Biochemist: The target is a DinB family protein from Bacteroidota: MESAQQLAFRFREVTLNGTWIANTNYKLALSTVTFEQATTKIGSLNSIALLTYHLHYYMAGVTEAMRTGQLTIKDSLSFGMSPLASDQEWQQLKENFLSDSEQFADEVESLTEQQLQEIFIDARYGTYRRNIESMIEHAYYHLGQVVLLSKLIKERAEESIVG

The starting nanobody, numbered sequentially along the chain, is: QVQLQESGGGLVQAGGSLRLSCAVSGSSVDDYVMGWYRQAPGKQREFVASIVSPRMILYRDSVKGRFTISRDNAKNTVYLQMNSLKPEDTAVYYCNALRNSDSGGSGAKDYWGQGTQVTVSS

Predicted complex (target, then binder):
């Protein structure tokens, strides 16, 4: 089983500073995304900004639960991003996401092996370990969506310039 | 049935402060992303601020640092504290409650209040 330090390392790897698994991470992927690209919707798909908000919502909620013992996450709120009107508002969303990614990793890193084995809030949610592993998995899932959307949006923009 | 009632609007001189309230009935305030929007004459309604949790609050860039959104679960009420008011803040302010659980976007529901007028004189 992975230690708290190893789990925190893997979460930082996917969100902040690693490339080994996916050849990128969330920080790198978002760094090349303009405000216009982040708010572009292709058909009924969620935008890059909305997917980032969605992951952030769960990550921030679990961070809060680890600190307070109270889980306030409600799935019905996870796509409730308010409209972004400027690049500065996009930068604010990115900065908050990246800052809370580090805080999540810091909370995980401080856990003991005994705490990792304990029930997270309620038996329905399993252990701390299970929830942290799920957050790493959830981050990779949405990173894949963000990378794909970024490529599609860039390709469509190049076609418009050429056509 | 969810109902939103805004109050606290009025006339204030530039540089002044107002606090808007949005009382929620028919549901709990913490079941929604709560927000404030505003509409000036001849303009489209624009986002002002939203709160979904203590860690996830968003502000329109033009009000950041001057306005503060907050939530009181015991009173089932959302507030907008508006400081350093400017004439361009003059608008009807609307409370909004949003729920959107569907990753495909089809499950979105929102509710609006009737609005409260804020007028900032120079």

Structural biologist: All the structures and binding effects we discuss are computed, and none is measured.

Biochemist: What happens in the first round, with Val52→Leu/Asn100→Asp?

Structural biologist: The variant underperforms the starting design badly in silico, with no reliable pose. Originally, Val52 in CDR2 rests against the target's Tyr57 and Leu77, while Asn100 in CDR3 hydrogen-bonds to the backbone of target Ser76 and Phe79. Leucine may crowd the first site, and aspartate lacks asparagine's side-chain hydrogen-bond donor. Either could be responsible.

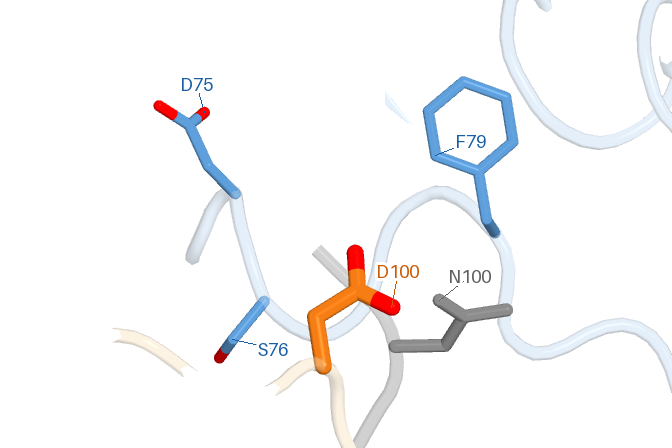
Asn100→Asp overlaid on the earlier pose near target Asp75, Ser76 and Phe79, with the old side chain gray, the new one orange and target residues blue. These views use one predicted model apiece and draw its polar contacts as dashes; the text follows the consensus of the predictions, so the two can differ.

Biochemist: And Tyr59→Pro/Ser101→Arg?

Structural biologist: That is predicted to be neutral, so the starting design remains our reference, the best so far. Position 59 in CDR2 only grazes the target either way. In CDR3, Arg101 gives up serine's contact with target Ser76, and neighboring contacts with target Phe79 and Gly80 are trimmed. A new salt bridge from binder Arg60 to target Glu89 may compensate.

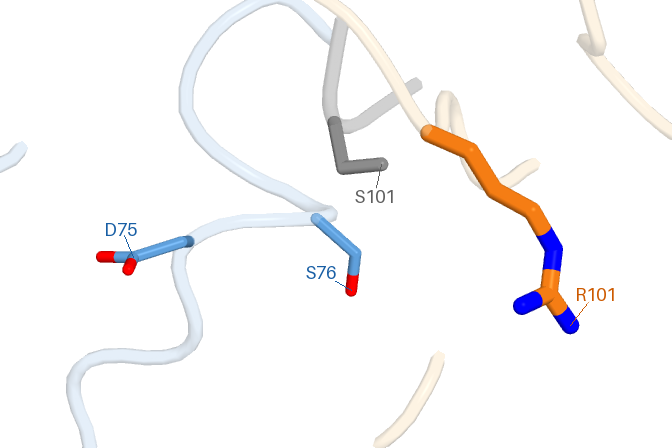
Ser101→Arg beside target Asp75 and Ser76.

Biochemist: How does Ser50→Arg/Val52→Leu fare?

Structural biologist: It is predicted to bind far worse, and its placement is uncertain. The small Ser50 in CDR2 hydrogen-bonds to target Ser82, where arginine may not fit. Leu52 appears in both poor variants, which makes it a suspect, though never an isolated one.

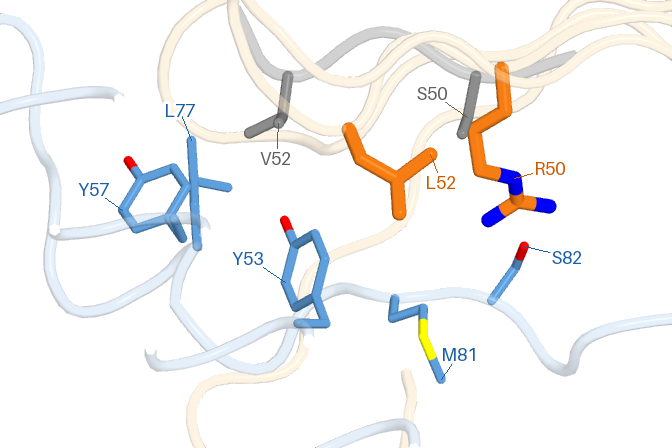
Ser50→Arg/Val52→Leu with target Tyr53, Tyr57, Leu77, Met81 and Ser82.

Biochemist: What about Ser101→Asn?

Structural biologist: Predicted binding is essentially unchanged. Asparagine keeps the contact with target Ser76 and adds a hydrogen bond to its backbone, but binder Asn100 loses its main-chain bond to target Phe79. It looks like an even trade.

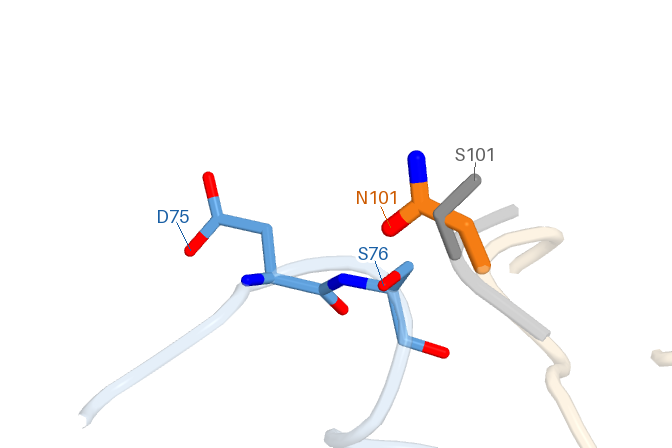
Ser101→Asn beside target Asp75 and Ser76.

Biochemist: Where does Arg55→Phe/Arg99→Asp lead?

Structural biologist: To weaker predicted binding and a different pose. Arg55 in CDR2 lies against target Ala60 and Glu64, forms a salt bridge with the target's Asp100 and hydrogen-bonds to its Gln103. Phenylalanine cannot make those polar links and ends up by target His138, Tyr141 and His142. In CDR3, Asp99 pairs with target Lys74 where arginine touched Ser76, but the rearrangement obscures each substitution's share.

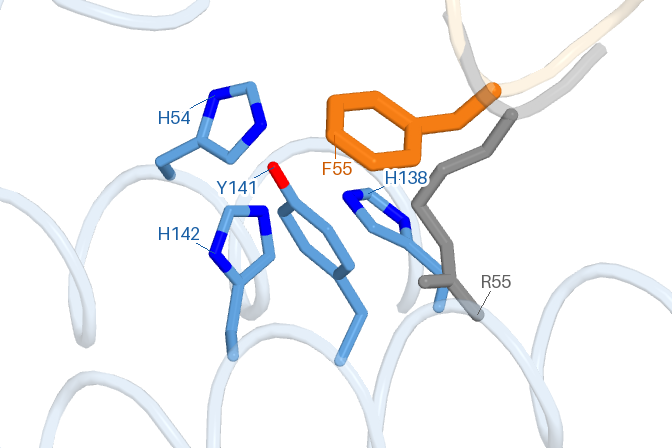
Arg55→Phe near target His138, Tyr141 and His142, with the old binder overlaid on the new pose.

Biochemist: What do the predictions say for Ser53→Asn/Leu98→Ala?

Structural biologist: The pair is predicted to improve binding and becomes the reference. Asn53 in CDR2 brushes target Tyr57, where serine had no steady partner. Ala98 in CDR3 loses leucine's contact with target Gly80 and just reaches Leu77. Elsewhere, binder Leu58 gains target Ser82 and Leu84, and binder Arg60 bonds to the backbone of target Pro83, while CDR3 loosens at positions 100 and 101. The benefit may come from that slight reseating.

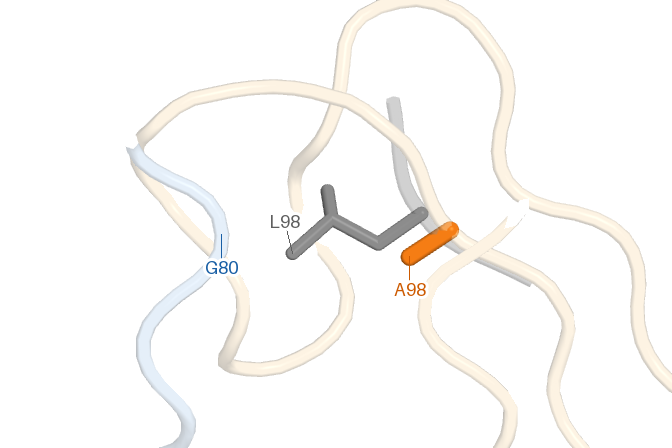
Leu98→Ala beside target Gly80.

Biochemist: And Val52→Thr/Arg55→Gly?

Structural biologist: A large loss is predicted, without a trustworthy pose. Threonine has valine's shape but brings a hydroxyl to the hydrophobic patch at target Tyr57 and Leu77. Glycine removes the arginine's salt bridges, which now involve both Glu64 and Asp100 of the target. Both changes could plausibly hurt.

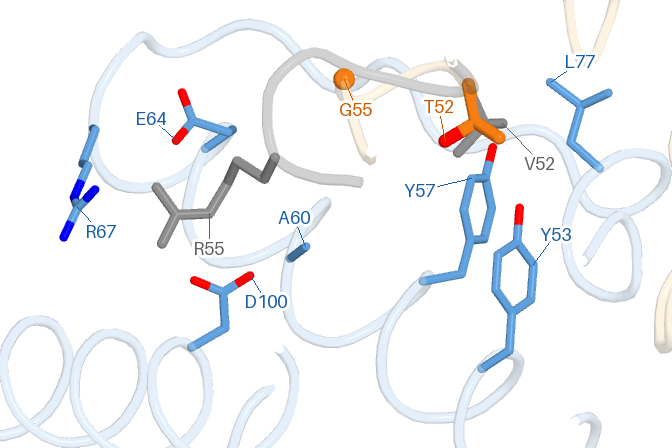
Val52→Thr/Arg55→Gly overlaid on the earlier pose near target Tyr57, Glu64, Leu77 and Asp100.

Biochemist: What does Ser103→Leu do?

Structural biologist: It is predicted to be deleterious. Neither side chain at this CDR3 position holds a steady contact with the target here, so the contacts don't explain the drop.

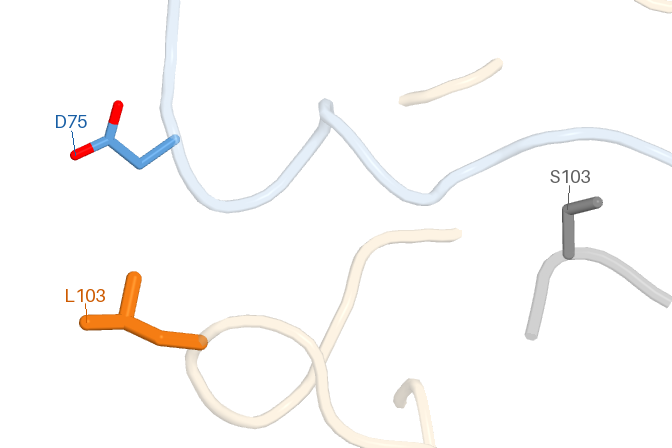
Ser103→Leu near target Asp75, with the old binder overlaid on the new pose.

Biochemist: How about Asp30→Glu/Asp102→Asn?

Structural biologist: This variant is predicted to bind more weakly. In CDR1, Glu30 retains the backbone hydrogen bond to target Lys74 but loses aspartate's salt bridge, suggesting that length matters as well as charge. In CDR3, Asn102 only skims target Leu50 and Phe79, where aspartate had no steady contact. The lost bridge is a likely cause, though not a proven one.

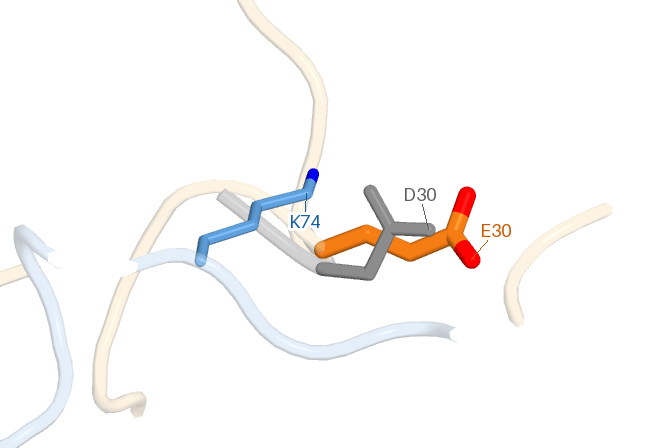
Asp30→Glu beside target Lys74.

Biochemist: What comes of Tyr32→Phe/Arg55→Lys?

Structural biologist: Predicted binding is much worse, and no dependable pose emerges. Tyr32 in CDR1 has only a glancing contact with target Leu77. Lysine keeps the charge at 55, but arginine's broad guanidinium may be needed to engage target Glu64, Asp100 and Gln103 together. Losing the tyrosine hydroxyl could also contribute.

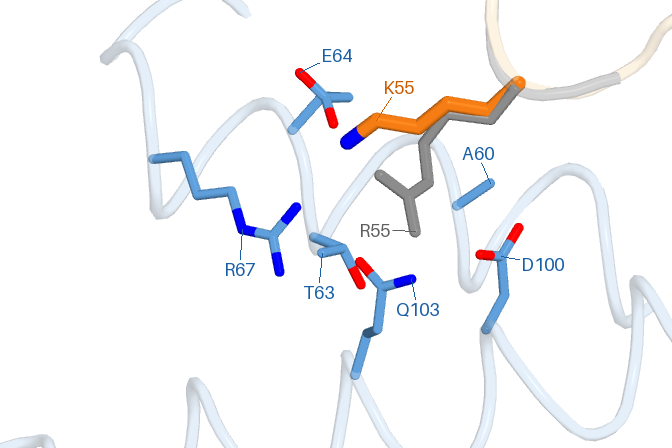
Arg55→Lys overlaid on the earlier pose near target Glu64, Arg67, Asp100 and Gln103.

Biochemist: And with Tyr59→Ile/Arg99→Val?

Structural biologist: That outperforms the reference in silico and replaces it. The light contacts stay the same: position 59 with target Glu89, and position 99 with target Ser76 and Leu77. Binder Leu58 now reaches target Glu89 and binder Ser101 regains target Ser76, while binder Lys64 stops leaning on target Gln92. A compact, nonpolar valine may suit the neighborhood of Leu77, but the credit belongs to the pair.

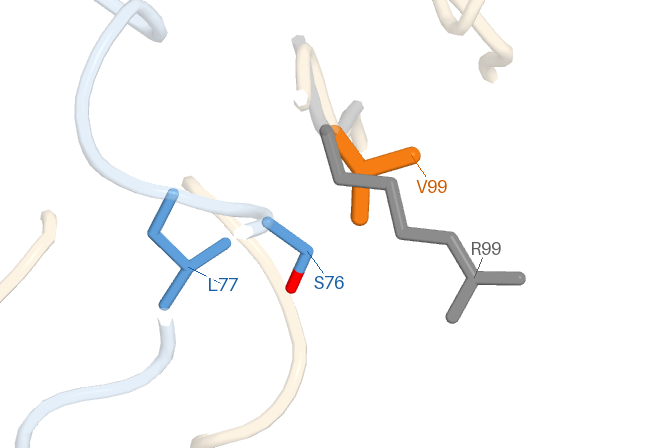
Arg99→Val beside target Ser76 and Leu77.

Biochemist: What is the effect of Asp31→Trp/Ile59→Ser?

Structural biologist: It is predicted to be neutral, so neither substitution is kept. Trp31 in CDR1 lies against target Lys74 in place of aspartate's salt bridge, and Ser59 stays marginal. Binder Asp30 loses its backbone bond to that lysine, and binder Arg60 some contact with target Glu89. The large ring's packing may offset those losses.

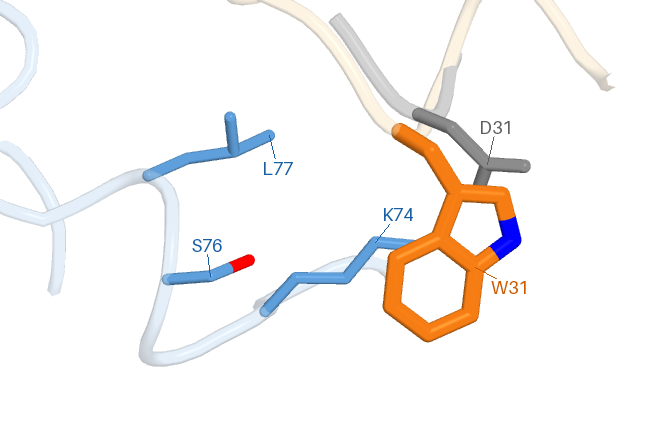
Asp31→Trp with target Lys74, Ser76 and Leu77.

Biochemist: What about Tyr32→Arg/Asn100→Tyr?

Structural biologist: These are predicted to impair binding severely. Arg32 grazes target Leu77 just as tyrosine does. Tyr100, however, trades asparagine's hydrogen bonds to target Ser76 and Phe79 for a contact with Gly80, and binder Ser101 and Ser103 lose their contacts too. I infer that Asn100 anchors CDR3, although Arg32 may share the blame.

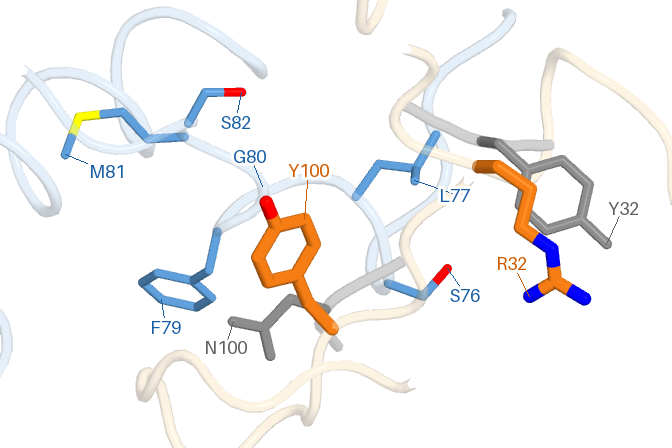
Tyr32→Arg/Asn100→Tyr with target Ser76, Leu77, Phe79 and Gly80.

Biochemist: How does Leu58→Phe compare?

Structural biologist: It performs about like the reference in silico. Leucine, in CDR2, touches target Ser82, Leu84 and Glu89. The ring keeps Ser82 and swaps the other two for Tyr53 and Met81, while binder Val52 also gains target Tyr53. Gains and losses seem to cancel.

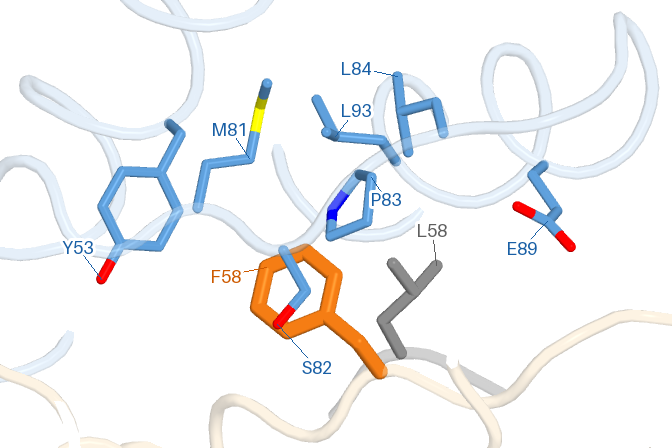
Leu58→Phe among target Tyr53, Met81, Ser82, Leu84 and Glu89.

Biochemist: And Ser101→Thr?

Structural biologist: The variant is predicted to bind worse. Serine sits against target Ser76, whereas threonine hardly reaches it. Since asparagine and arginine were tolerated in earlier rounds, branching close to the backbone seems a likelier problem than size.

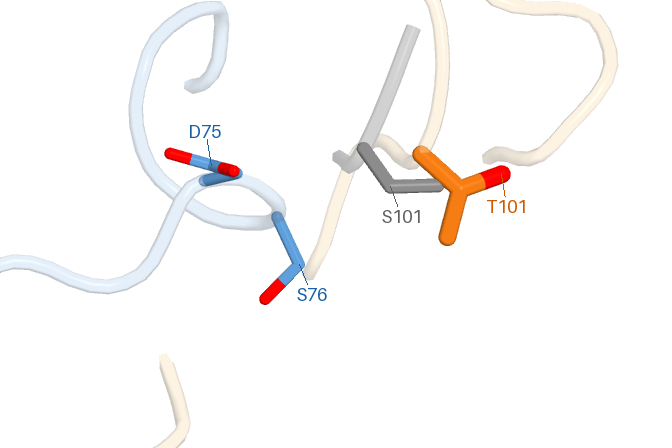
Ser101→Thr beside target Asp75 and Ser76.

Biochemist: What happens with Tyr32→Asn/Ser101→Thr?

Structural biologist: This also underperforms in silico. Asn32 keeps the faint contact with target Leu77, but Thr101 has no steady partner. Binder Leu58 loses target Glu89, and binder Arg60 loses target Pro83 and Ala85. Threonine is unfavorable alone, so Asn32 evidently fails to rescue it.

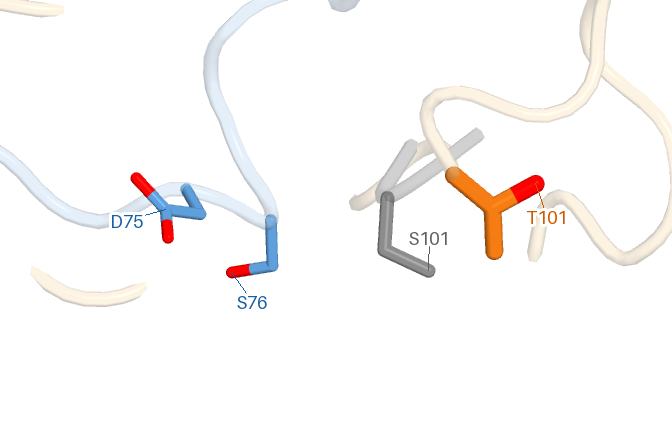
Ser101→Thr, from the paired variant, near target Asp75 and Ser76.

Biochemist: What does Leu58→Met give?

Structural biologist: It is predicted to bind more tightly and becomes the reference. Methionine reaches target Tyr53 and Met81, as phenylalanine does, yet keeps both Ser82 and Leu84. Its flexible chain apparently fits this largely hydrophobic site well enough to outweigh losing target Glu89 and the contact between binder Ser101 and target Ser76. Here a single substitution earns the credit.

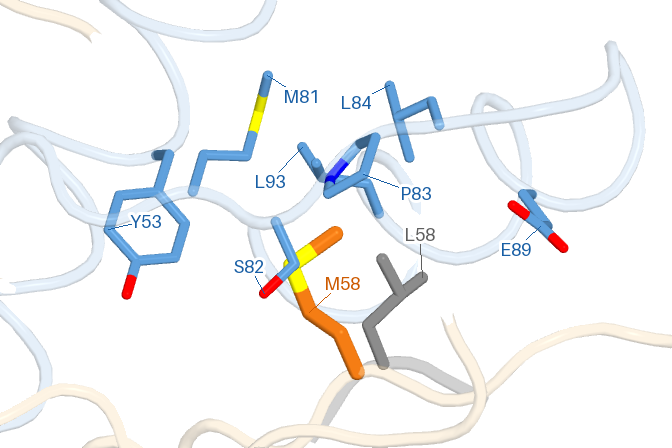
Leu58→Met among target Tyr53, Met81, Ser82, Leu84 and Glu89.

Biochemist: And Ser103→Ile?

Structural biologist: No real change in binding is predicted, so serine stays. Both side chains touch target Phe79 in this background, and binder Arg55 loses its contact with target Ala60. As with leucine, extra hydrophobic bulk here brings no apparent advantage.

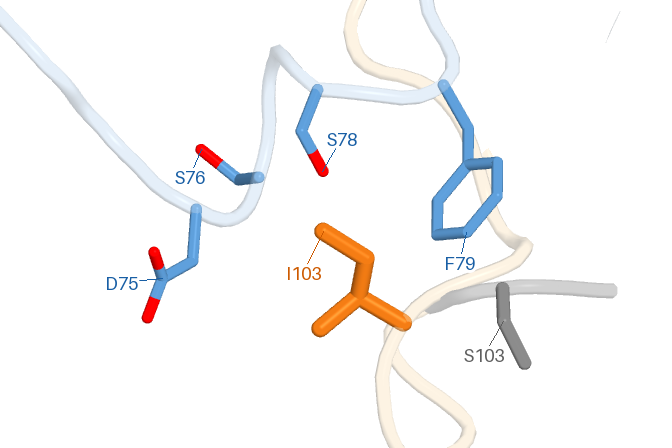
Ser103→Ile near target Ser76, Ser78 and Phe79, with the old binder overlaid on the new pose.

Biochemist: Which design comes out best overall?

Structural biologist: The one carrying Ser53→Asn/Leu58→Met/Tyr59→Ile/Leu98→Ala/Arg99→Val. It is predicted to bind far better than the starting nanobody, with a confidently modelled interface. Its sequence is: QVQLQESGGGLVQAGGSLRLSCAVSGSSVDDYVMGWYRQAPGKQREFVASIVNPRMIMIRDSVKGRFTISRDNAKNTVYLQMNSLKPEDTAVYYCNAAVNSDSGGSGAKDYWGQGTQVTVSS

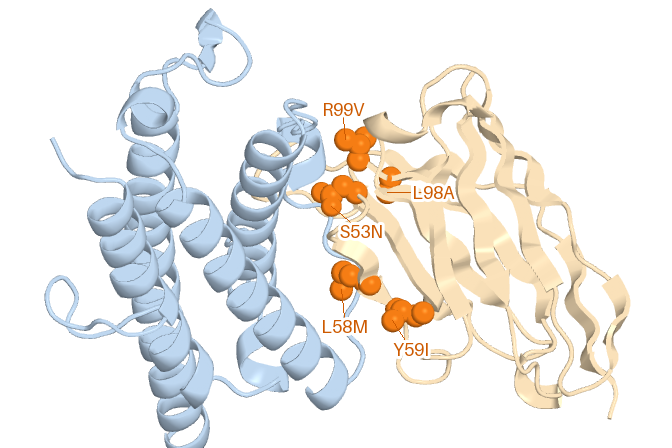
The final complex, with the target pale blue, the binder pale orange and side chains that differ from the start as orange spheres.

Biochemist: So what does this target want from a binder?

Structural biologist: The predictions favor a hydrophobic CDR2 core with polar anchors around it. Binder Val52 meets target Tyr57 and Leu77, binder Met56 covers target Tyr53, His56, Tyr57 and Ala60, and a flexible methionine at 58 spans target Tyr53, Met81, Ser82 and Leu84.

Around that core, they favor Arg55 for the target's Glu64, Asp100 and Gln103, Asn100 for the backbone of its Ser76 and Phe79, a small Ser50 for its Ser82, and Asp30 for its Lys74. Binder Asp31 also pairs with that lysine but appears replaceable. Framework Phe47, Arg60, Asp61 and Lys64 extend the interface from target Ser82 to Gln92, though their roles are untested. Compact nonpolar residues at 98 and 99 are favored, each as part of a pair.

The predictions argue against threonine at 101 and leucine at 103. Every variant that alters binder Tyr32, Val52, Arg55 or Asn100 also underperforms, even with conservative replacements. Those all come as double substitutions, so individual blame is uncertain, but the predictions favor leaving all four in place.